User: How can a small binder cover a mostly helical site where leucines and aromatic rings, which favor burial, sit beside arginines and amides that need water or polar partners? My target is from a Streptococcus ABC transporter.

Target sequence: MMNSSMKEIFLEEIDHLLSIIDKYNIKNIGPQVDELHILKEYVNTNKEMSLRDKLTIYQALFPPHGGLSDIYYWNNDIEIRKQTNETIAELTMIIANYLLER

Starting minibinder: NVNLEIWIGTEHPGLAYAFAENGIVALYHNGVFSLVDADDNEYEVDLSDLDDDEVREALEEFLEEYAPDIDADRLADGIIEVRRQ

Predicted structure:
């Protein structure tokens, strides 16, 4: 169970990923964006999530093809491209670890 | 036998999970096998230090007790596959 400080950090990490998706108009992940908002609400309201609940969300966010794992941002500036994709990978890994923890 | 949908995640090594049509959910991650039955009871068994034959035997025993309708060989095959990654 997360304490109040860890909860706020995790919500900010979800929001950070959502802001990147919006800022760069990342396409073809509408269902994952919807699921991120559902996850945010569960965390914000302190919903206790069973293993089933977490795996259901995990599968929706990280399907076999597509989903958050397939996000790739292209920019001609290699430093911006590298930094942005590293941030996305970091945020998606944080979310995945939360869902697989048990 | 109950139908199982089994997934192995390439982004998260050591992970396999399955959803069964009877509402049972199974997860193998970091050496531990966990099961949620249709009544939301959770059970687990640590498979970390077992070889493939021991994994199969432990899973058969575990599922006979907690989820006898689940095909233990199919879950064991998935776990053994994940352990090779």
């Amino acid at each position: 169970m997360m304490n109040s400080s860890m909860k706020e950090i995790f919500l900010e990490e979800i929001d950070h990923l959502l802001s990147i998706i919006d800022k760069y108009n990342i396409k073809n992940i509408g269902p994952q964006v919807d699921e991120l908002h559902i996850l945010k609400e569960y965390v914000n309201t302190n919903k206790e999530m069973s293993l089933r609940d977490k795996l259901t969300i995990y599968q929706a966010l990280f399907p076999p093809h597509g989903g958050l794992s397939d996000i790739y941002y292209w920019n001609n500036d290699i430093e911006i491209r590298k930094q942005t994709n590293e941030t996305i990978a970091e945020l998606t890994m944080i979310i995945a670890n939360y869902l697989l923890e048990r | 036998n109950v139908n199982l949908e089994i997934w192995i995640g390439t982004e998260h090594p050591g992970l396999a999970y399955a959803f069964a049509e009877n509402g049972i959910v199974a997860l193998y991650h970091n050496g531990v096998f966990s099961l949620v039955d249709a009544d939301d009871n959770e059970y687990e068994v640590d498979l970390s230090d077992l070889d493939d034959d021991e994994v199969r035997e432990a899973l058969e025993e575990f599922l006979e007790e907690y989820a006898p309708d689940i095909d233990a060989d199919r879950l064991a095959d998935g776990i053994i596959e994940v352990r090779r990654q």

Model: The binder lays strands and loops across the target's L51, L55, Y58 and L100, while its acidic side chains pair with the target's R52 and R102. All structures and outcomes here are model predictions, untested by experiment. Each variant is compared with the running best, initially the starting design. Among the residues we discuss, those numbered below 50 are the binder's and the rest are the target's.

User: What happens to affinity when E11M and Y17R are introduced?

Model: Predicted affinity falls sharply. In the start, loop residue E11 rests against S69, and Y17 on strand 2 covers L55, Y58 and Q59. The variant cannot be placed reliably, so its contacts are unknown. A charge replacing a ring over that largely nonpolar patch is one plausible cause.

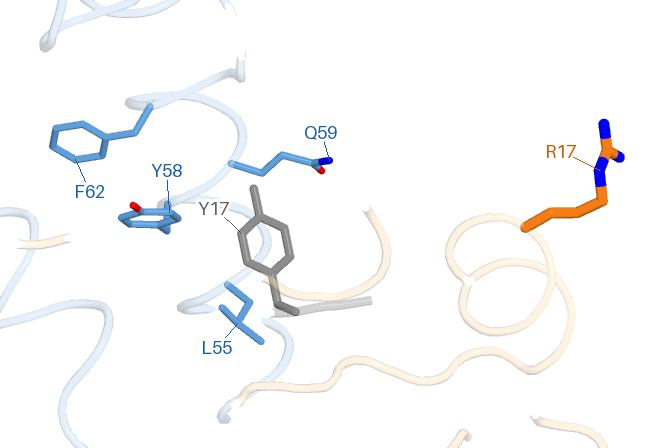
Y17R is overlaid on the earlier pose near target L55, Y58, Q59 and F62, with the old side chain gray, the new orange and target residues blue. Each close-up shows one of several predicted models, with close polar atoms joined by dashes; some don't hold up in repeat predictions, and the text doesn't count them.

User: Should I expect P13K and L15F to boost binding?

Model: No, expect essentially no change. Loop position 13 makes no lasting target contact with either side chain, and F15 meets Y58 and L100 just as leucine does. The ring seems tolerated without adding much, and the start remains the running best.

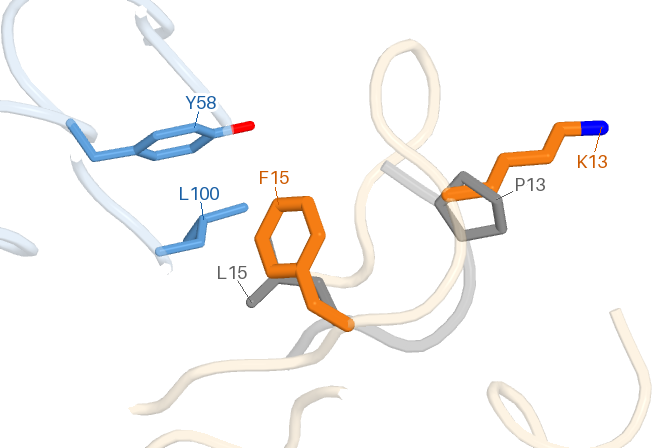
L15F and P13K are shown with target Y58 and L100.

User: Are E11D and F19L likely to harm binding?

Model: Yes, they are predicted to be harmful. D11 adds a hydrogen bond to S69, but on strand 2, L19 loses phenylalanine's contact with L55 and only grazes Q59. The smaller side chain may lack the necessary reach.

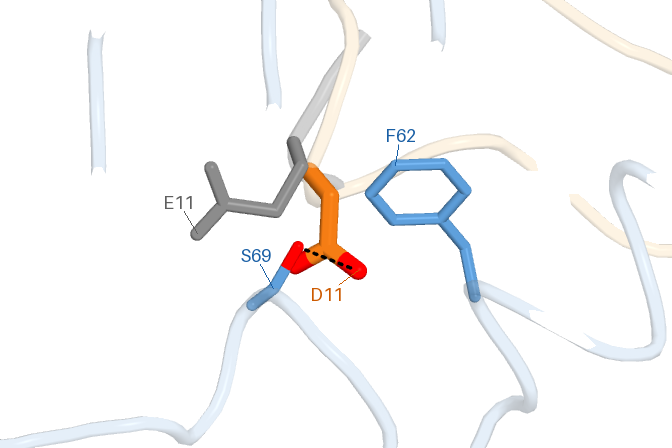
E11D is shown with target F62 and S69.

User: Do H12Y and D40L weaken or strengthen binding?

Model: They weaken it in the model. H12 nestles among Y58, F62, M93 and A96, hydrogen bonding to Y58. The longer tyrosine bonds to the M93 backbone instead and leaves both aromatic neighbors. L40, on strand 5, gives up a salt bridge to R52. Either loss could matter.

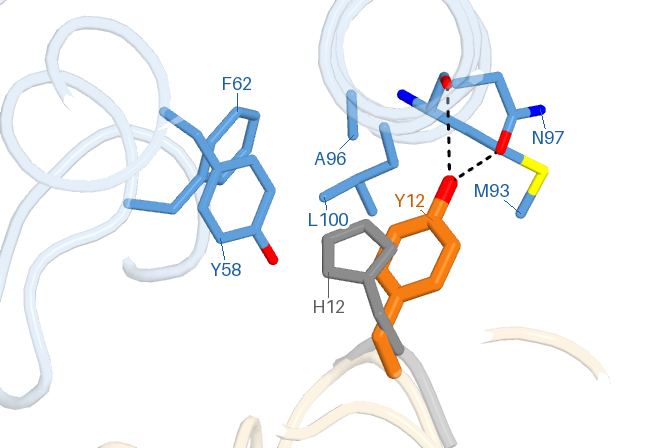
H12Y is shown with target Y58, F62, M93 and A96.

User: What happens to affinity with G23Q, D37E and E42L?

Model: Computed affinity falls. Positions 23 and 37 lose their backbone hydrogen bonds to R52. L42 touches L51 but cannot reproduce glutamate's bond to that residue's backbone or its salt bridge to R102. New backbone bonds from N22 and I24 apparently do not compensate.

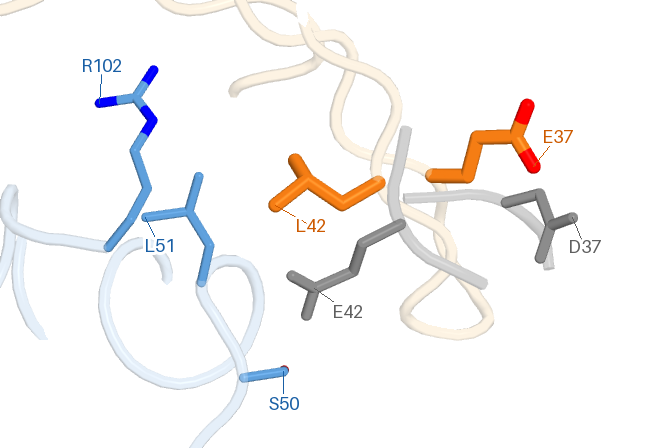
E42L and D37E are shown with target S50, L51 and R102.

User: Should I expect a boost from V25M, S34R and E42V?

Model: No, expect about the same binding. M25 adds L55 to valine's contact with R52, and R34 lies along L51, which serine only brushes, while bonding to the L100 backbone. V42 touches L51 but forfeits glutamate's polar links. Gains and losses may cancel.

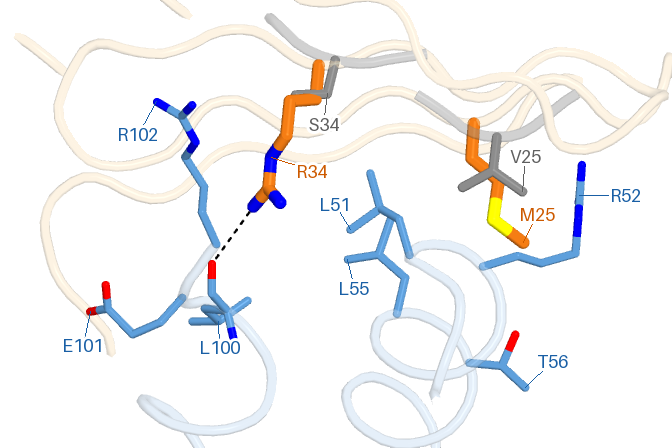
S34R and V25M are shown with target L51, R52, L55 and L100.

User: Are V25W and V36E likely to be harmful?

Model: No, the prediction is neutral. W25 reaches L55 as well as R52. E36 keeps valine's contact with L51, adds a salt bridge to R52, and hydrogen bonds to S50 and the backbone of L51 and R52. The cost of stripping water from glutamate, plus F19 losing L55, may offset these additions.

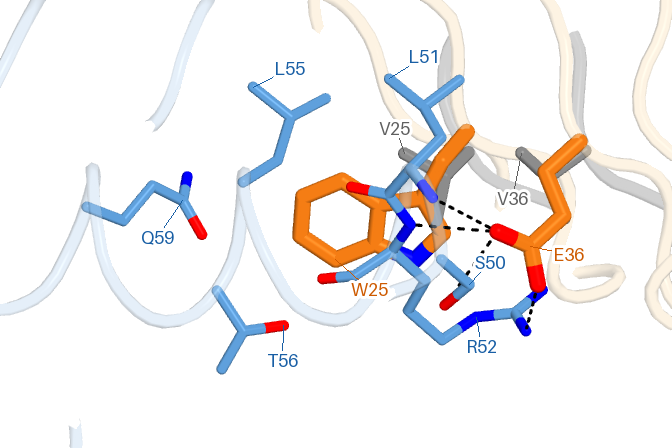
V36E and V25W are shown with target S50, L51, R52 and L55.

User: Do Y17A and F19Q weaken or strengthen binding?

Model: They weaken predicted binding. A17 loses tyrosine's contacts with L55, Y58 and Q59, while Q19 leaves L55 and merely skims Q59. Removing both rings probably uncovers nonpolar surface on this helix.

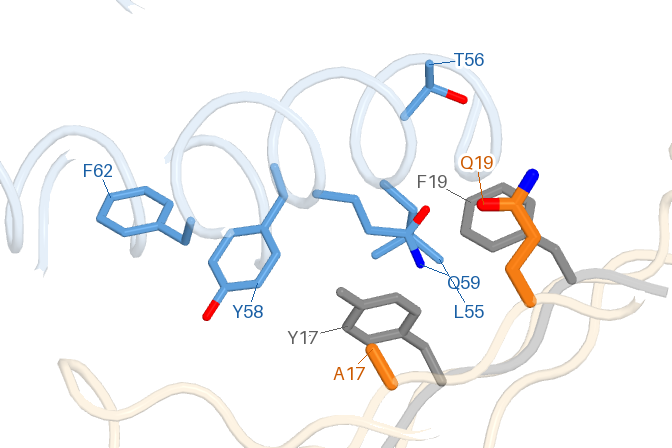
Y17A and F19Q are shown with target L55, Y58 and Q59.

User: What happens to affinity with W7Y and V36A?

Model: Predicted affinity rises, making this the running best. On strand 1, Y7 keeps tryptophan's contacts with Q59 and P64 and adds a hydrogen bond to Q59. A36 still touches L51, and V25 now reaches L51 and L55, perhaps because its smaller neighbor lets the sheet settle closer. Their separate effects are unknown, and both substitutions carry forward.

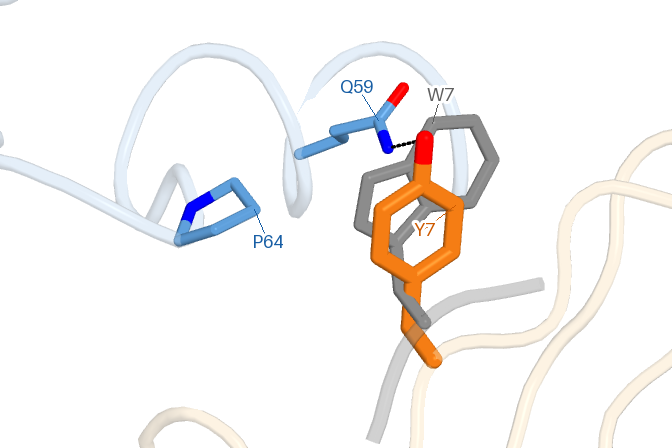
W7Y is shown with target Q59 and P64.

User: Should I expect E11F, H29R and N30R to boost binding?

Model: Yes, a boost is predicted. F11 stays against S69 without the hydrogen bond glutamate makes in the running best, and a ring may be cheaper to bury there than a charge. R29 keeps histidine's contact with L100 but hydrogen bonds to N97 instead of the L100 backbone. Position 30 has no consistent target contact before or after. All three enter the running best, with no one of them separately credited.

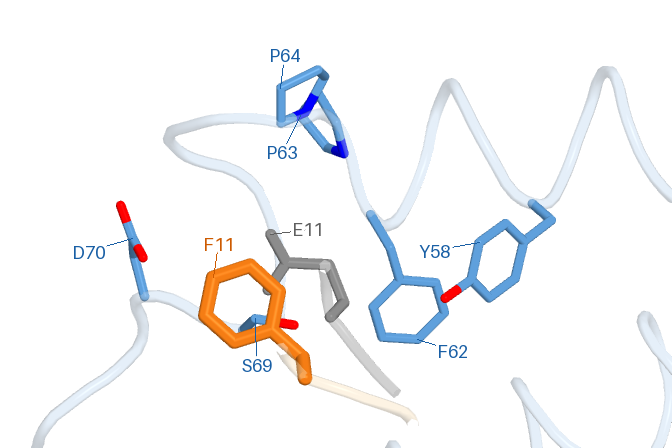
E11F is shown with target F62, P63, P64, S69 and D70.

User: Are F19L, G23S and D40G likely to be harmful?

Model: Yes, very harmful in the model. L19 again loses L55, and G40 has no side chain to pair with R52. S23 preserves the backbone bond to R52, so the lost ring and charge are the likelier causes.

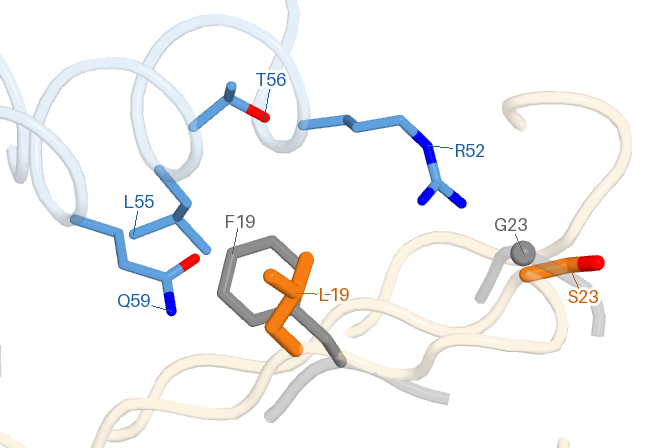
F19L and G23S are shown with target R52, L55, T56 and Q59.

User: Do V25T and A26L weaken or strengthen binding?

Model: They weaken modelled binding. T25 gains a hydrogen bond to R52 but loses L51, while position 26 scarcely reaches L55 either way. Threonine is about valine's size, so its hydroxyl may be a poor match for this leucine surface, although the added bulk of L26 could also contribute.

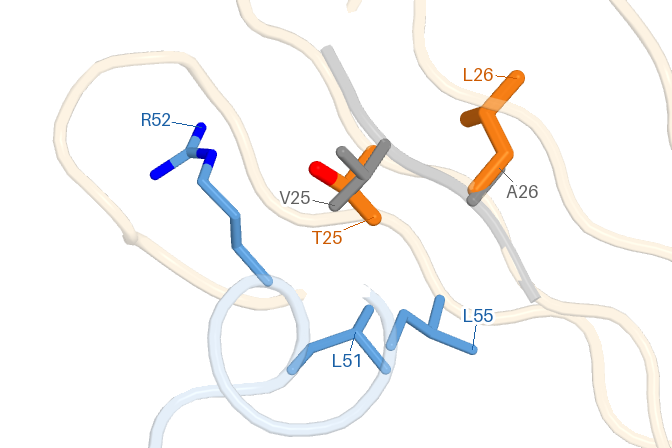
V25T and A26L are shown with target L51, R52 and L55.

User: What happens to affinity with Y7T, F11L and Y17K?

Model: It is predicted to fall. T7 loses P64 and the hydrogen bond to Q59, L11 leaves S69, and K17 leaves L55 and Y58. The binder shifts, and H12 parts from Y58 and F62. Together, the three rings may help hold its orientation.

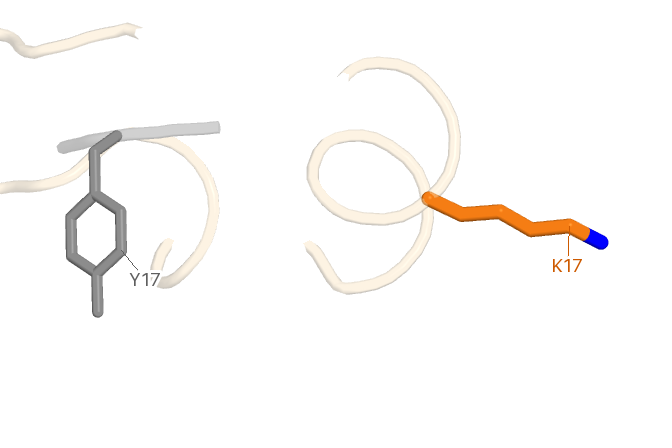
Y17K is shown with the old binder overlaid on the new pose and no target residue near enough to draw.

User: Should I expect V25R and L27E to boost binding?

Model: No, expect a steep decline. In the running best, both strand 3 residues contact L51 and L55, with V25 also meeting R52 and L27 meeting L100. No trustworthy pose emerges for the variant. Since methionine and tryptophan appear tolerated at 25, charges among the leucines are a likelier problem than size.

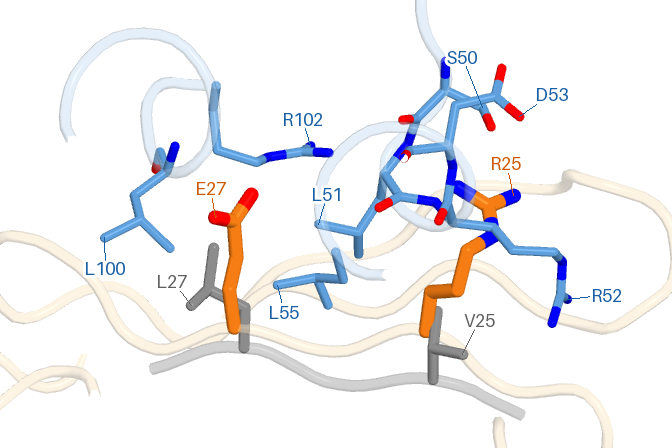
L27E and V25R are overlaid on the earlier pose near target L51, R52, L55 and L100.

User: Are F19L and E42D likely to harm binding?

Model: Yes, severe harm is predicted. L19 once more gives up L55. The shorter D42 retains the R102 salt bridge but loses L51, including the bond to its backbone, while S34 and E44 disengage from R102. Every variant containing F19L fares worse, though none tests it alone.

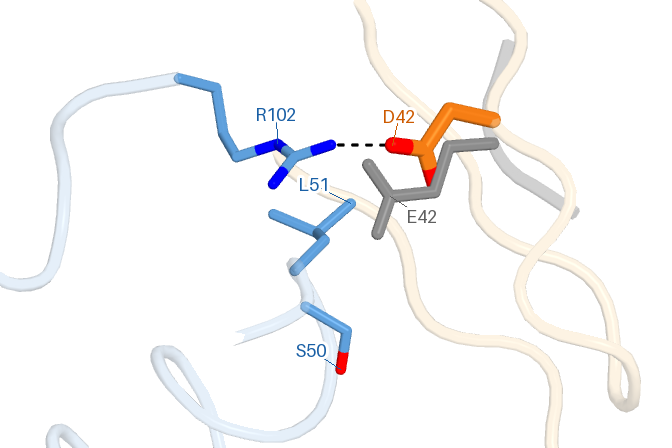
E42D is shown with target S50, L51 and R102.

User: Do L15F, Y17Q and L27Y weaken or strengthen binding?

Model: They greatly weaken predicted binding. Y27 keeps all three leucine contacts and bonds to the L100 backbone, but the binder moves. Position 15 loses Y58 and L100, position 17 loses L55 and Y58, and Y7 and F11 lose packing too. L15F appears tolerated earlier, which points toward the missing ring at 17 or crowding at 27.

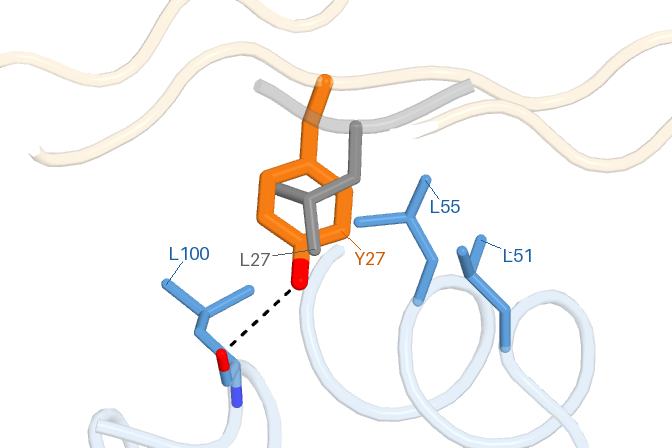
L27Y is shown with target L51, L55 and L100.

User: What happens to affinity with Y17L, R29N and A38H?

Model: Computed affinity falls. L17 still meets L55 and Y58, but the shorter N29 loses the bond to N97 and most of its contact with L100. Position 38 only brushes R52 before and after, and V25 loses L51. Lost reach at 29 may matter, as may thinner coverage at 17.

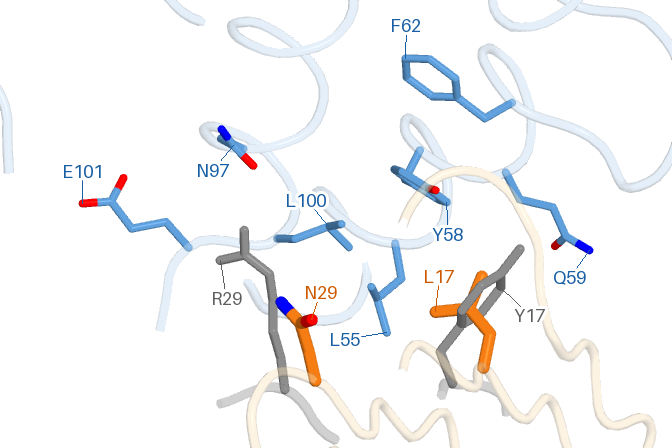
Y17L and R29N are shown with target L55, Y58, N97 and L100.

User: Which design is best overall?

Model: The one carrying W7Y, E11F, H29R, N30R and V36A, which has a confidently modelled interface and is predicted to bind far better than the start.

Its sequence: NVNLEIYIGTFHPGLAYAFAENGIVALYRRGVFSLADADDNEYEVDLSDLDDDEVREALEEFLEEYAPDIDADRLADGIIEVRRQ

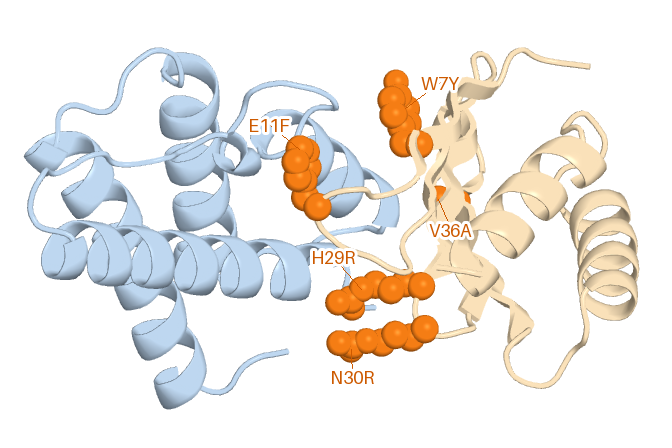
The whole complex shows the target in pale blue and the binder in pale orange, with side chains that differ from the start as orange spheres.

User: What does this target want from a binder?

Model: The predictions favor a nonpolar center: aromatic rings at binder positions 17 and 19 over L55 and its neighbors, and hydrophobic side chains at 15, 25 and 27 against the target's leucines. Around it, they favor tyrosine at 7 for Q59 and P64, phenylalanine at 11 beside S69, histidine at 12 for Y58, and a small alanine at 36. At the rim, they favor arginine at 29 reaching N97, backbone bonds from 23 and 37 to R52, aspartate at 40 for R52, and glutamate at 42 spanning L51 and R102.

They disfavor charges at 17, 25 or 27, smaller replacements for the central rings, and loss of the acid at 40, and extra hydrogen bonds do not reliably help. Because every variant combines substitutions, each preference remains an inference.